# Nanobody mutations against Apilactobacillus acylphosphatase

Target, acylphosphatase from Apilactobacillus: MKQTVKFIIKGKVQGVGFRWSTKNWADKINVKGYVQNLSDGSVKIVANIKDVNSFINGIKSLNNPFINIINIDYTLLNYKEYKTFSIKI

Starting binder, a nanobody (VHH): QVQLVESGGGLVQAGGSLRLSCTASGRTISGFRVAWFRQAPGKERDRVSAISSDGGTTWYHDSVKGRFTISRDNAKNTVYLQMNSLKPEDTAVYYCAALKLLSGYADPFELYWGQGTQVTVSS

Structure prediction before any mutation:
Amino acid sequence: MKQTVKFIIKGKVQGVGFRWSTKNWADKINVKGYVQNLSDGSVKIVANIKDVNSFINGIKSLNNPFINIINIDYTLLNYKEYKTFSIKI
Amino acid sequence: QVQLVESGGGLVQAGGSLRLSCTASGRTISGFRVAWFRQAPGKERDRVSAISSDGGTTWYHDSVKGRFTISRDNAKNTVYLQMNSLKPEDTAVYYCAALKLLSGYADPFELYWGQGTQVTVSS
């Protein structure tokens, strides 16, 4: 059963192509939602997914050597179905 | 377009040293962040070291700190990885990658990979 999950990702994750890498990967595995830089230097991802741990492992395995993730926190949100995966400002 | 070519790999006994080079052609490497990766047979590709475009910031994986040194010479369009005190566990194909952030919305970037150079450390 799909859920809507918010992820907050901390580390060297802005200005290193993380949002583009995330979008490319999400499109490839057909995950819908969005990715957004936050003003505190972290990145927010909101996604419709079935398996949180699988999604976290995928994010850690992005093929971009310049990303350095220190911490990922997540929270369940009220369900909202997304039709695409987008990059938000 | 940037082409990256790694060189300097080979067979070396444990405790020995090698210097890898990653040379760019087509465009200058200045403005690019550069990282070294390695991949041993049957394993995932691991990040080894990275250097900022101006050379002022470096990063090392804990398993290589104190043994490996990354440096760059923009005039020669080359990034180096000096590998000292080599161990059999360092055996892998070593790849360089270069990333340049472009001006624009949402972190557009160019990313290029080399074809790799084999490093083999015998005991």
């Amino acid at each position: 059963m799909k859920q809507t999950v918010k992820f907050i990702i901390k580390g060297k994750v802005q200005g290193v192509g993380f949002r583009w890498s995330t979008k490319n990967w999400a499109d490839k595995i057909n995950v819908k939602g969005y990715v957004q830089n936050l003003s505190d230097g972290s990145v927010k991802i909101v996604a419709n997914i079935k398996d949180v741990n699988s999604f976290i492992n995928g994010i850690k395995s992005l093929n971009n050597p310049f990303i350095n993730i220190i911490n990922i926190d997540y929270t369940l949100l009220n369900y909202k179905e997304y039709k695409t995966f987008s990059i938000k400002i | 377009q940037v082409q990256l070519v790694e060189s300097g790999g080979g067979l070396v006994q444990a405790g020995g040293s090698l210097r890898l080079s990653c040379t760019a052609s087509g465009r200058t490497i200045s403005g690019f962040r550069v990282a070294w990766f390695r991949q041993a047979p049957g394993k995932e590709r691991d990040r080894v070291s990275a250097i900022s475009s101006d050379g002022g910031t470096t990063w090392y994986h804990d398993s290589v700190k104190g043994r490996f040194t990354i440096s760059r010479d923009n005039a020669k369009n080359t990034v180096y990885l000096q590998m000292n005190s080599l161990k059999p566990e360092d055996t892998a194909v070593y790849y360089c990658a270069a990333l340049k952030l472009l001006s624009g919305y949402a972190d557009p970037f160019e990313l290029y990979w080399g074809q790799g150079t084999q490093v083999t450390v015998s005991s």

The site on the target spans helix residues Arg19, Trp20 and Ser21, loop residues Gly15 to Gly17, Asn63 to Phe66 and Ile89, and strand residues Lys12, Asn68 and Ile87. Numbering is sequential along each chain and follows no antibody scheme.

All structures and effects on binding are computed, and none has been tested experimentally. Each variant mutates the incumbent, the best binder so far, which stays unless a replacement is stated.

## Phe109→Leu and Leu111→Pro

Given Phe109→Leu and Leu111→Pro in its CDR3 loop, the binder is predicted to bind worse. Neither the starting design nor this variant has a reliable placement on the target, so contacts cannot explain the loss.

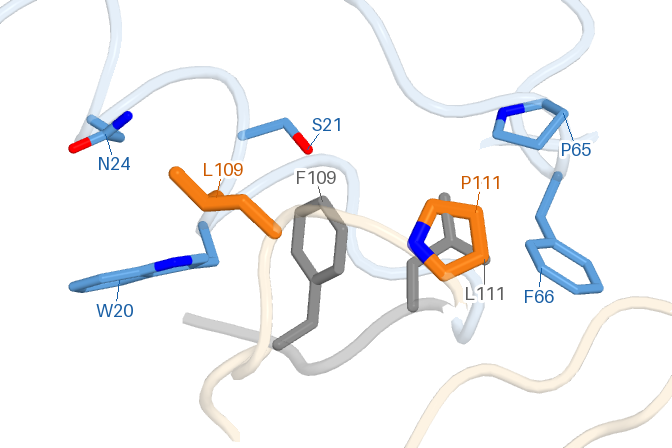
Phe109→Leu and Leu111→Pro near target Trp20, Pro65 and Phe66, with the old binder overlaid on the new pose (old side chains gray, new orange, target blue). These views use one predicted model apiece and draw its polar contacts as dashes; the text counts only contacts that most of the models share.

## Asp107→Ser and Phe109→Leu

Predicted affinity decreases with Asp107→Ser and Phe109→Leu. CDR3 gives up a negative charge and an aromatic ring, and with the binding mode still uncertain, either could be responsible.

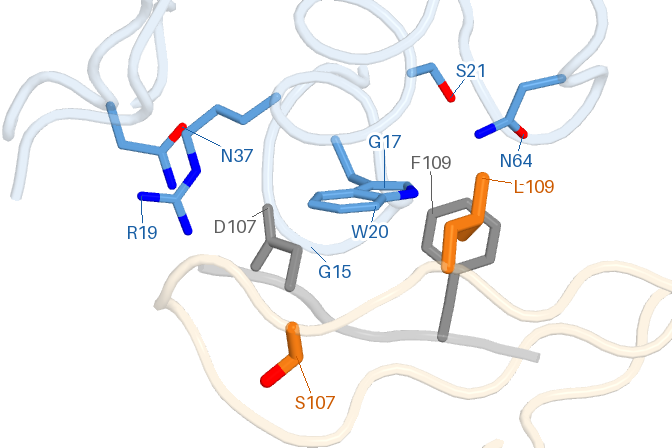
Asp107→Ser and Phe109→Leu near target Arg19, Trp20 and Asn64.

## Ala106→Pro

Swap in Ala106→Pro and the binder is expected to bind much like the incumbent. Proline restricts the CDR3 backbone, but this brings no dependable pose.

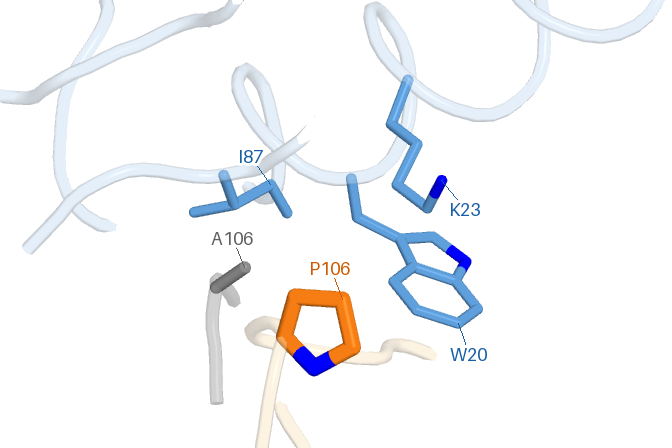
Ala106→Pro near target Trp20, Lys23 and Ile87, with the old binder overlaid on the new pose.

## Leu111→Lys

With Leu111→Lys, the binder is expected to bind worse. A charge may be unwelcome at this hydrophobic CDR3 position, though there are no trustworthy contacts to confirm it.

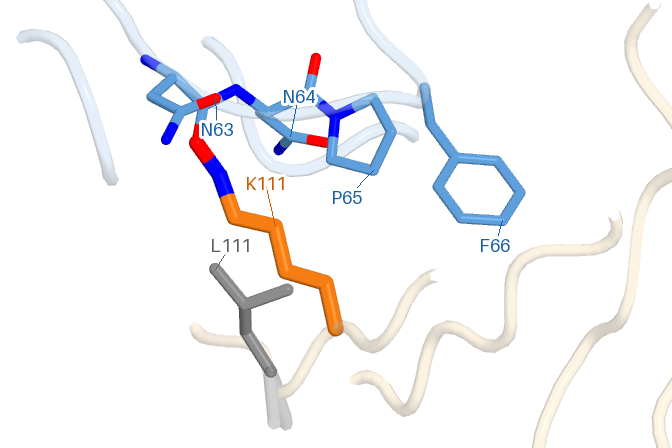
Leu111→Lys near target Asn64, Pro65 and Phe66.

## Phe109→Glu

The Phe109→Glu variant's computed affinity falls. Its placement is unresolved, but every variant that removes this ring has fared worse, suggesting that position 109 prefers an aromatic residue.

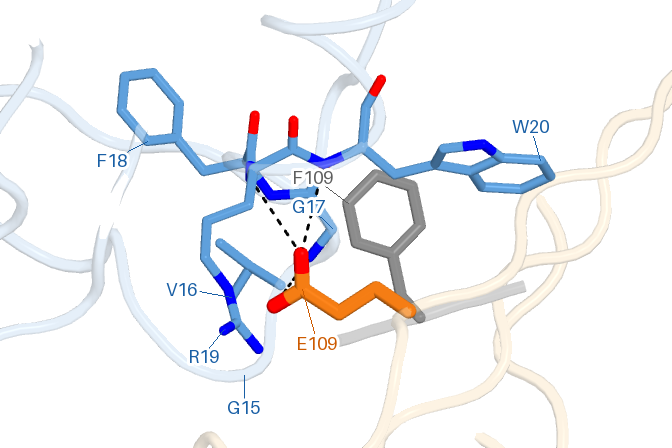
Phe109→Glu near target Gly17, Arg19 and Trp20, with the old binder overlaid on the new pose.

## Leu99→Lys

Introduce Leu99→Lys and the predicted result is a weaker binder. Another CDR3 leucine gives way to a charge, again without a pose firm enough to explain the cost.

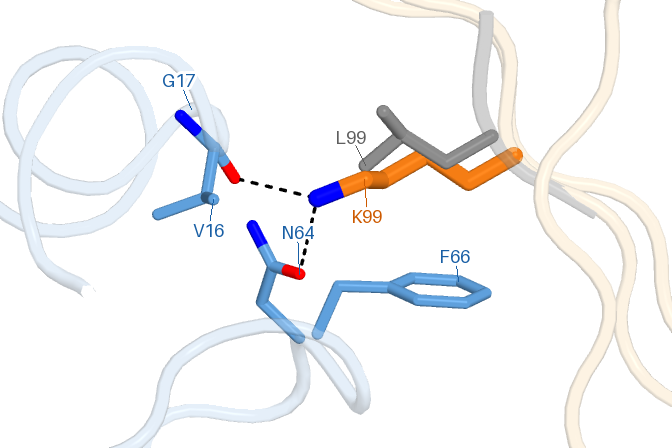
Leu99→Lys near target Val16, Asn64 and Phe66.

## Ala97→Leu and Ala106→Ser

A binder carrying Ala97→Leu and Ala106→Ser is predicted to bind less well. One mutation adds bulk at the base of CDR3 and the other adds a hydroxyl, and the uncertain model cannot separate their effects.

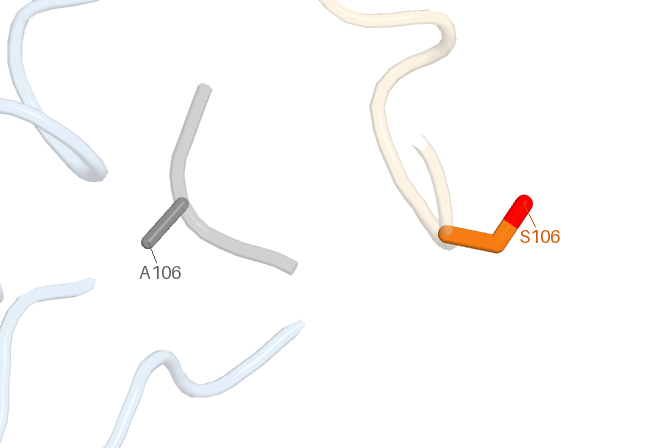
Ala106→Ser, with the old binder overlaid on the new pose and no target residue close enough to draw.

## Leu101→Met and Tyr105→Leu

Predicted affinity is roughly maintained with Leu101→Met and Tyr105→Leu. Both new CDR3 side chains are hydrophobic, and the docking remains ambiguous. The starting design is still the incumbent.

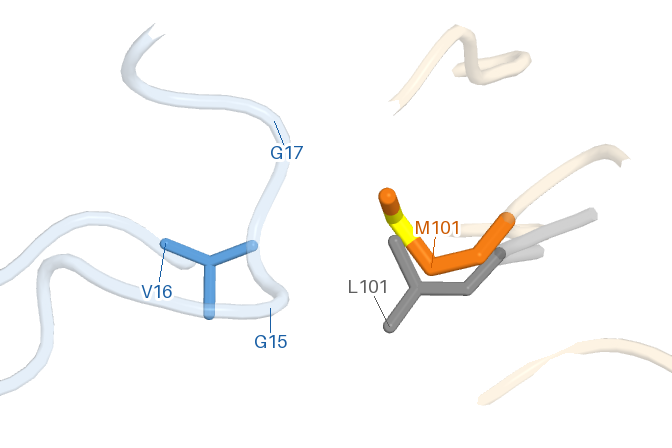
Leu101→Met near target Gly15, Val16 and Gly17.

## Arg33→Gln and Ala97→Pro

Swap in Arg33→Gln and Ala97→Pro and the binder is predicted to be stronger, becoming the incumbent. It now has a well-defined pose. Gln33 in CDR1 hydrogen-bonds to the backbone of target Gly15 and lies against target Phe66, which Pro97 also touches.

A neutral amide suits an exposed backbone group, while proline offers a rigid nonpolar surface to an aromatic ring. Both plausibly help, but neither is tested alone.

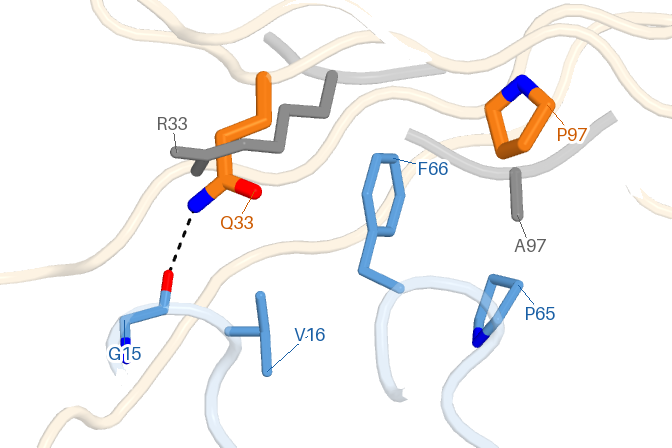
Arg33→Gln and Ala97→Pro near target Gly15, Pro65 and Phe66.

## Ala35→Val

Given Ala35→Val, the binder is expected to bind far worse. Ala35 in CDR1 rests against target Phe66, and with valine the pose is no longer reliable. There is probably too little room here for a branched side chain.

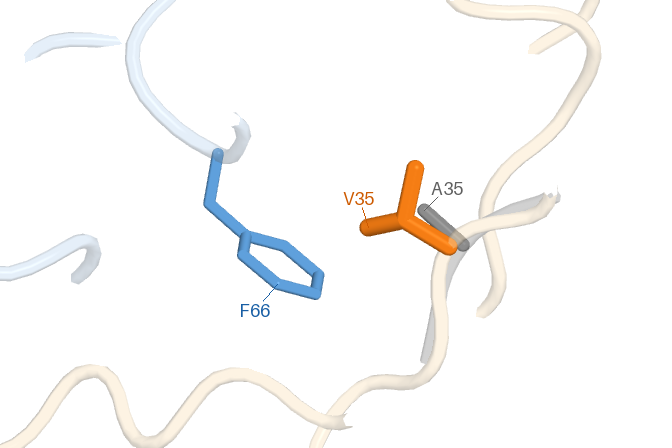
Ala35→Val beside target Phe66, with the variant overlaid on the earlier design's pose.

## Tyr105→Val and Phe109→Tyr

Modelled affinity increases with Tyr105→Val and Phe109→Tyr, and both are carried forward. Tyr109 keeps phenylalanine's packing against target Gly17 and Trp20, adds contact with Asn64, and hydrogen-bonds to Ser21 and Asn64. Val105 still touches target Ile87, but loses tyrosine's hydrogen bond to that residue's backbone and its contact with Ile89.

Binder Ala106 also gains contact with target Arg19 and a backbone-to-backbone hydrogen bond with Trp20. The new hydroxyl at 109 seems well matched to its polar neighbors, though the gain belongs to the pair of mutations.

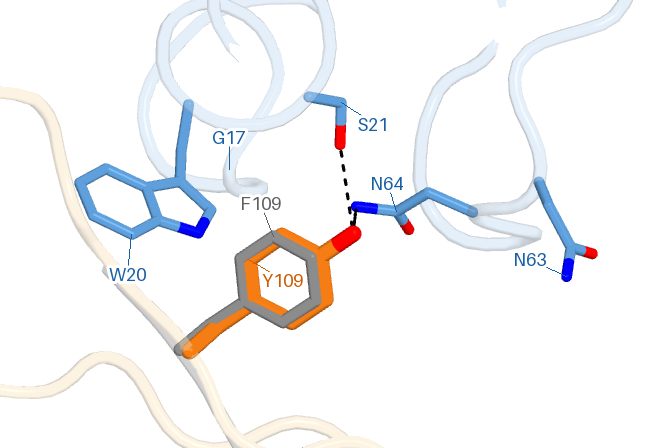
Phe109→Tyr among target Gly17, Trp20, Ser21 and Asn64.

## Ala106→Ile

Put in Ala106→Ile and the binder is expected to end up weaker. Isoleucine retains alanine's contact with target Ile87, but loses the Arg19 contact and the backbone hydrogen bond with Trp20. Its bulk may hold CDR3 away from the helix.

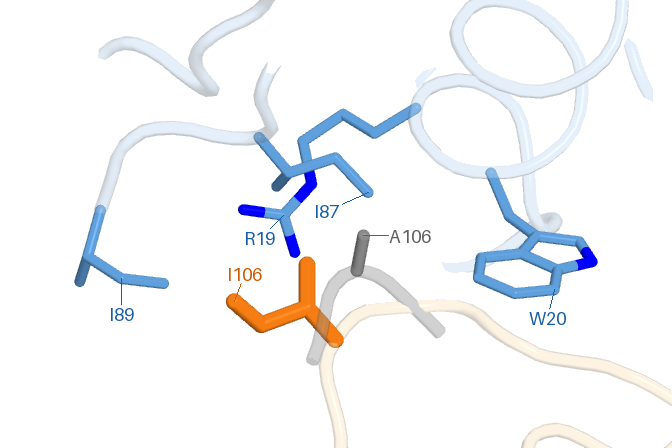
Ala106→Ile near target Arg19, Trp20 and Ile87.

## Gln33→Ile

With Gln33→Ile, the binder is predicted to bind worse. Isoleucine still meets target Phe66, but its side chain cannot hydrogen-bond to Gly15, and binder Pro97 loses a contact with target Pro65. Nonpolar packing alone appears insufficient at position 33.

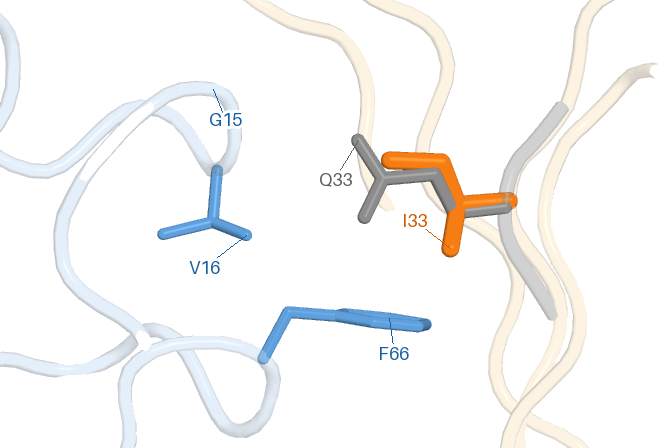
Gln33→Ile near target Gly15, Val16 and Phe66.

## Ala106→Gly

The Ala106→Gly variant's predicted affinity rises sharply, making it the incumbent. Glycine gives up alanine's packing against target Arg19 and Ile87 while keeping the backbone hydrogen bond with Trp20.

The contacts alone do not explain the gain. Glycine may let the docked loop make that bond with less strain, which would fit the setback with isoleucine. Proline's neutral result and the paired serine mutation came before the pose was defined, so they say little about this geometry.

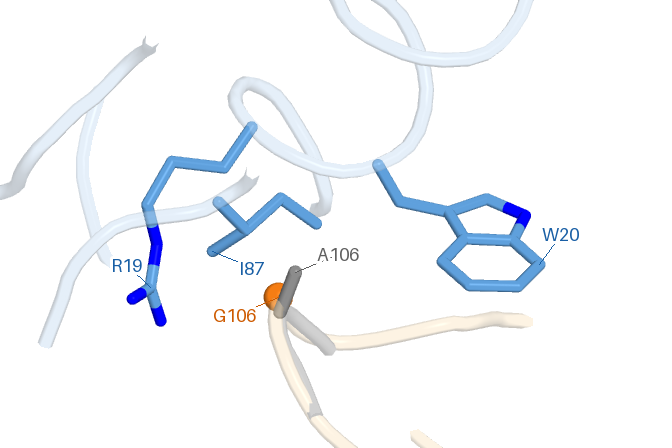
Ala106→Gly near target Arg19, Trp20 and Ile87.

## Phe32→Tyr and Pro108→Gly

Swap in Phe32→Tyr and Pro108→Gly and the prediction is a much weaker binder. Position 32 in CDR1 makes no consistent target contact with either ring. Pro108 in CDR3 sits against target Trp20, whereas glycine only grazes it. Binder Val105 also loses target Ile87, and Gly106 loses its hydrogen bond with Trp20. Proline probably supplies both packing and loop shape, although an effect of Tyr32 cannot be excluded.

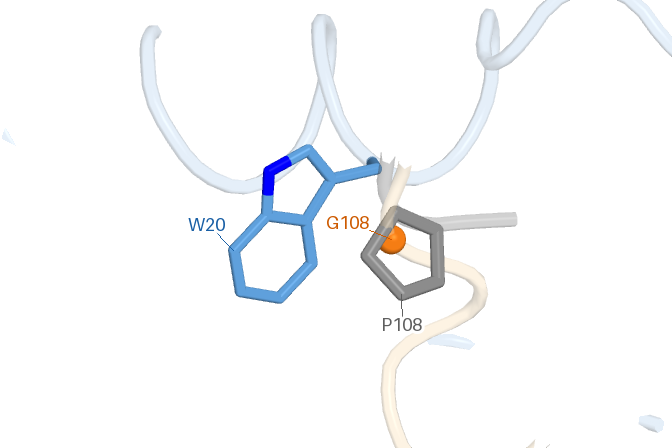
Pro108→Gly beside target Trp20.

## Gln33→Tyr and Val34→Trp

Given Gln33→Tyr and Val34→Trp, the binder is expected to bind far worse. Tyr33 contacts target Phe66 but, like isoleucine, lacks the hydrogen bond to Gly15. Position 34 only brushes Phe66 before and after. The missing bond may contribute, as may the difficulty of fitting two large rings into CDR1.

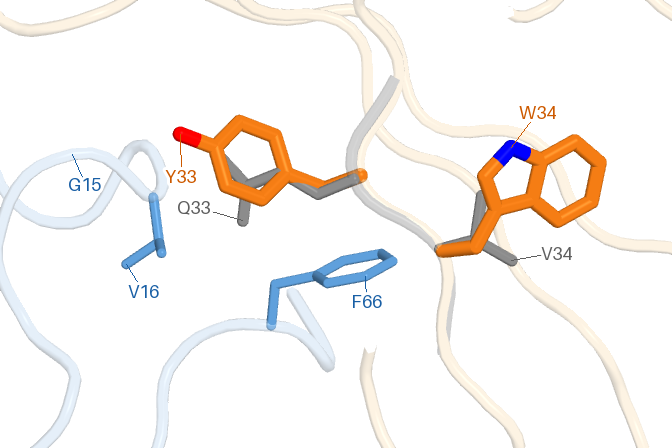
Gln33→Tyr and Val34→Trp near target Gly15, Val16 and Phe66.

## Pro97→Gly and Leu101→Tyr

Computed affinity drops steeply with Pro97→Gly and Leu101→Tyr. Gly97 loses proline's packing against target Pro65 and Phe66. Tyr101 keeps leucine's contact with target Val16 and hydrogen-bonds to its backbone, but leaves Gly15.

Binder Asp107 now touches and hydrogen-bonds to target Gly15, while Gln33 loses its bond there and Leu111 loses contact with Phe66. The new polar contacts apparently cannot make up for the disruption around Phe66, though neither mutation is isolated.

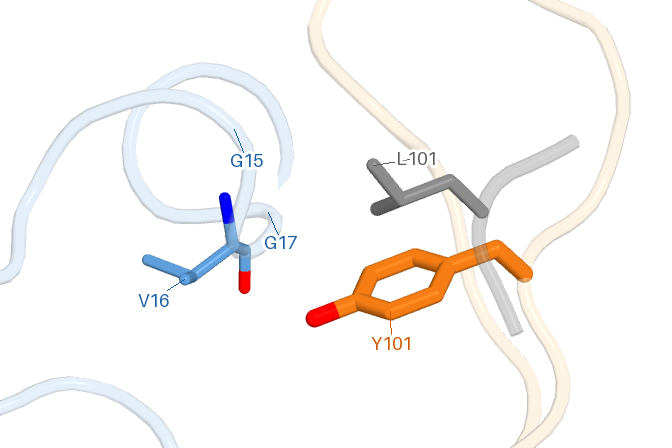
Leu101→Tyr near target Gly15, Val16 and Gly17.

## Asp107→Val and Pro108→Val

Introduce Asp107→Val and Pro108→Val and the binder is predicted to be far weaker. In the incumbent, Asp107 forms a salt bridge with target Arg19 and Pro108 lies against Trp20, while the variant has no dependable pose. Losing the charge, the rigid ring or both could account for this.

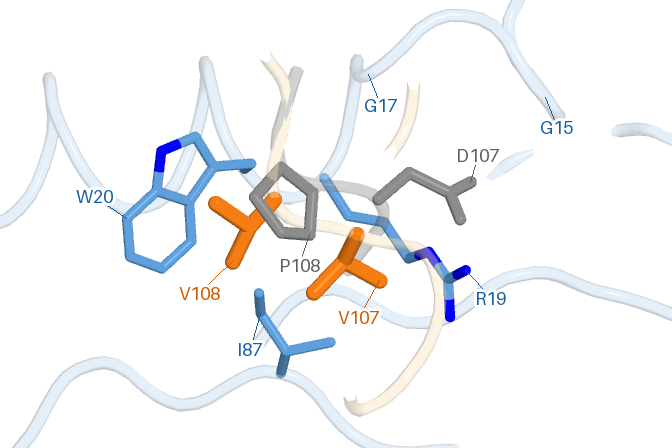
Asp107→Val and Pro108→Val near target Arg19, Trp20 and Ile87.

## The resulting design

The overall best design carries Arg33→Gln, Ala97→Pro, Tyr105→Val, Ala106→Gly and Phe109→Tyr. It is predicted to bind far better than the start, through a confidently modelled interface.

Its sequence: QVQLVESGGGLVQAGGSLRLSCTASGRTISGFQVAWFRQAPGKERDRVSAISSDGGTTWYHDSVKGRFTISRDNAKNTVYLQMNSLKPEDTAVYYCPALKLLSGVGDPYELYWGQGTQVTVSS

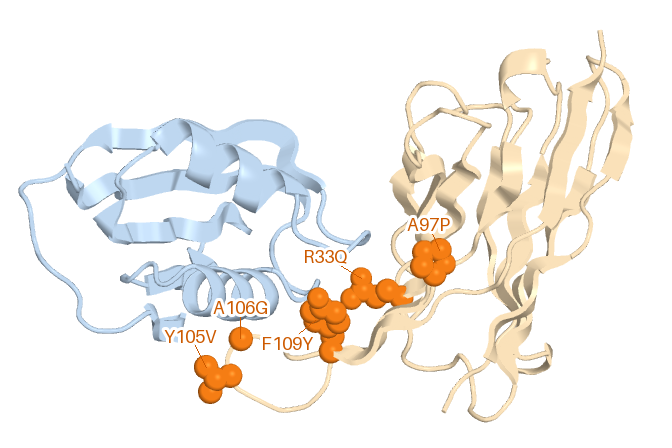
The whole final complex, with the target pale blue, the binder pale orange and side chains that differ from the start as orange spheres.

## What the predictions favor

Around target Pro65 and Phe66, the predictions favor a close-fitting nonpolar surface. Binder Ala35 and Leu99 meet Phe66, framework residues Phe37 and Trp113 meet Pro65, and Pro97 and Leu111 touch both. Nearby, position 33 favors glutamine, whose amide reaches the backbone of target Gly15, and Leu101 covers target Gly15 and Val16.

At the target helix, they favor glycine at binder position 106 for the backbone bond to Trp20, an acidic residue at 107 facing Arg19, and proline at 108 against Trp20. Tyrosine at 109 combines ring packing with hydrogen bonds to target Ser21 and Asn64, and Val105 adds hydrophobic contact with target Ile87.

Single mutations argue against extra bulk at binder positions 35 and 106, a purely nonpolar side chain at 33, lysine at 99 or 111, and glutamate at 109. Paired mutations suggest, less firmly, avoiding large rings at 33 and 34 and preserving Pro97, Asp107 and Pro108.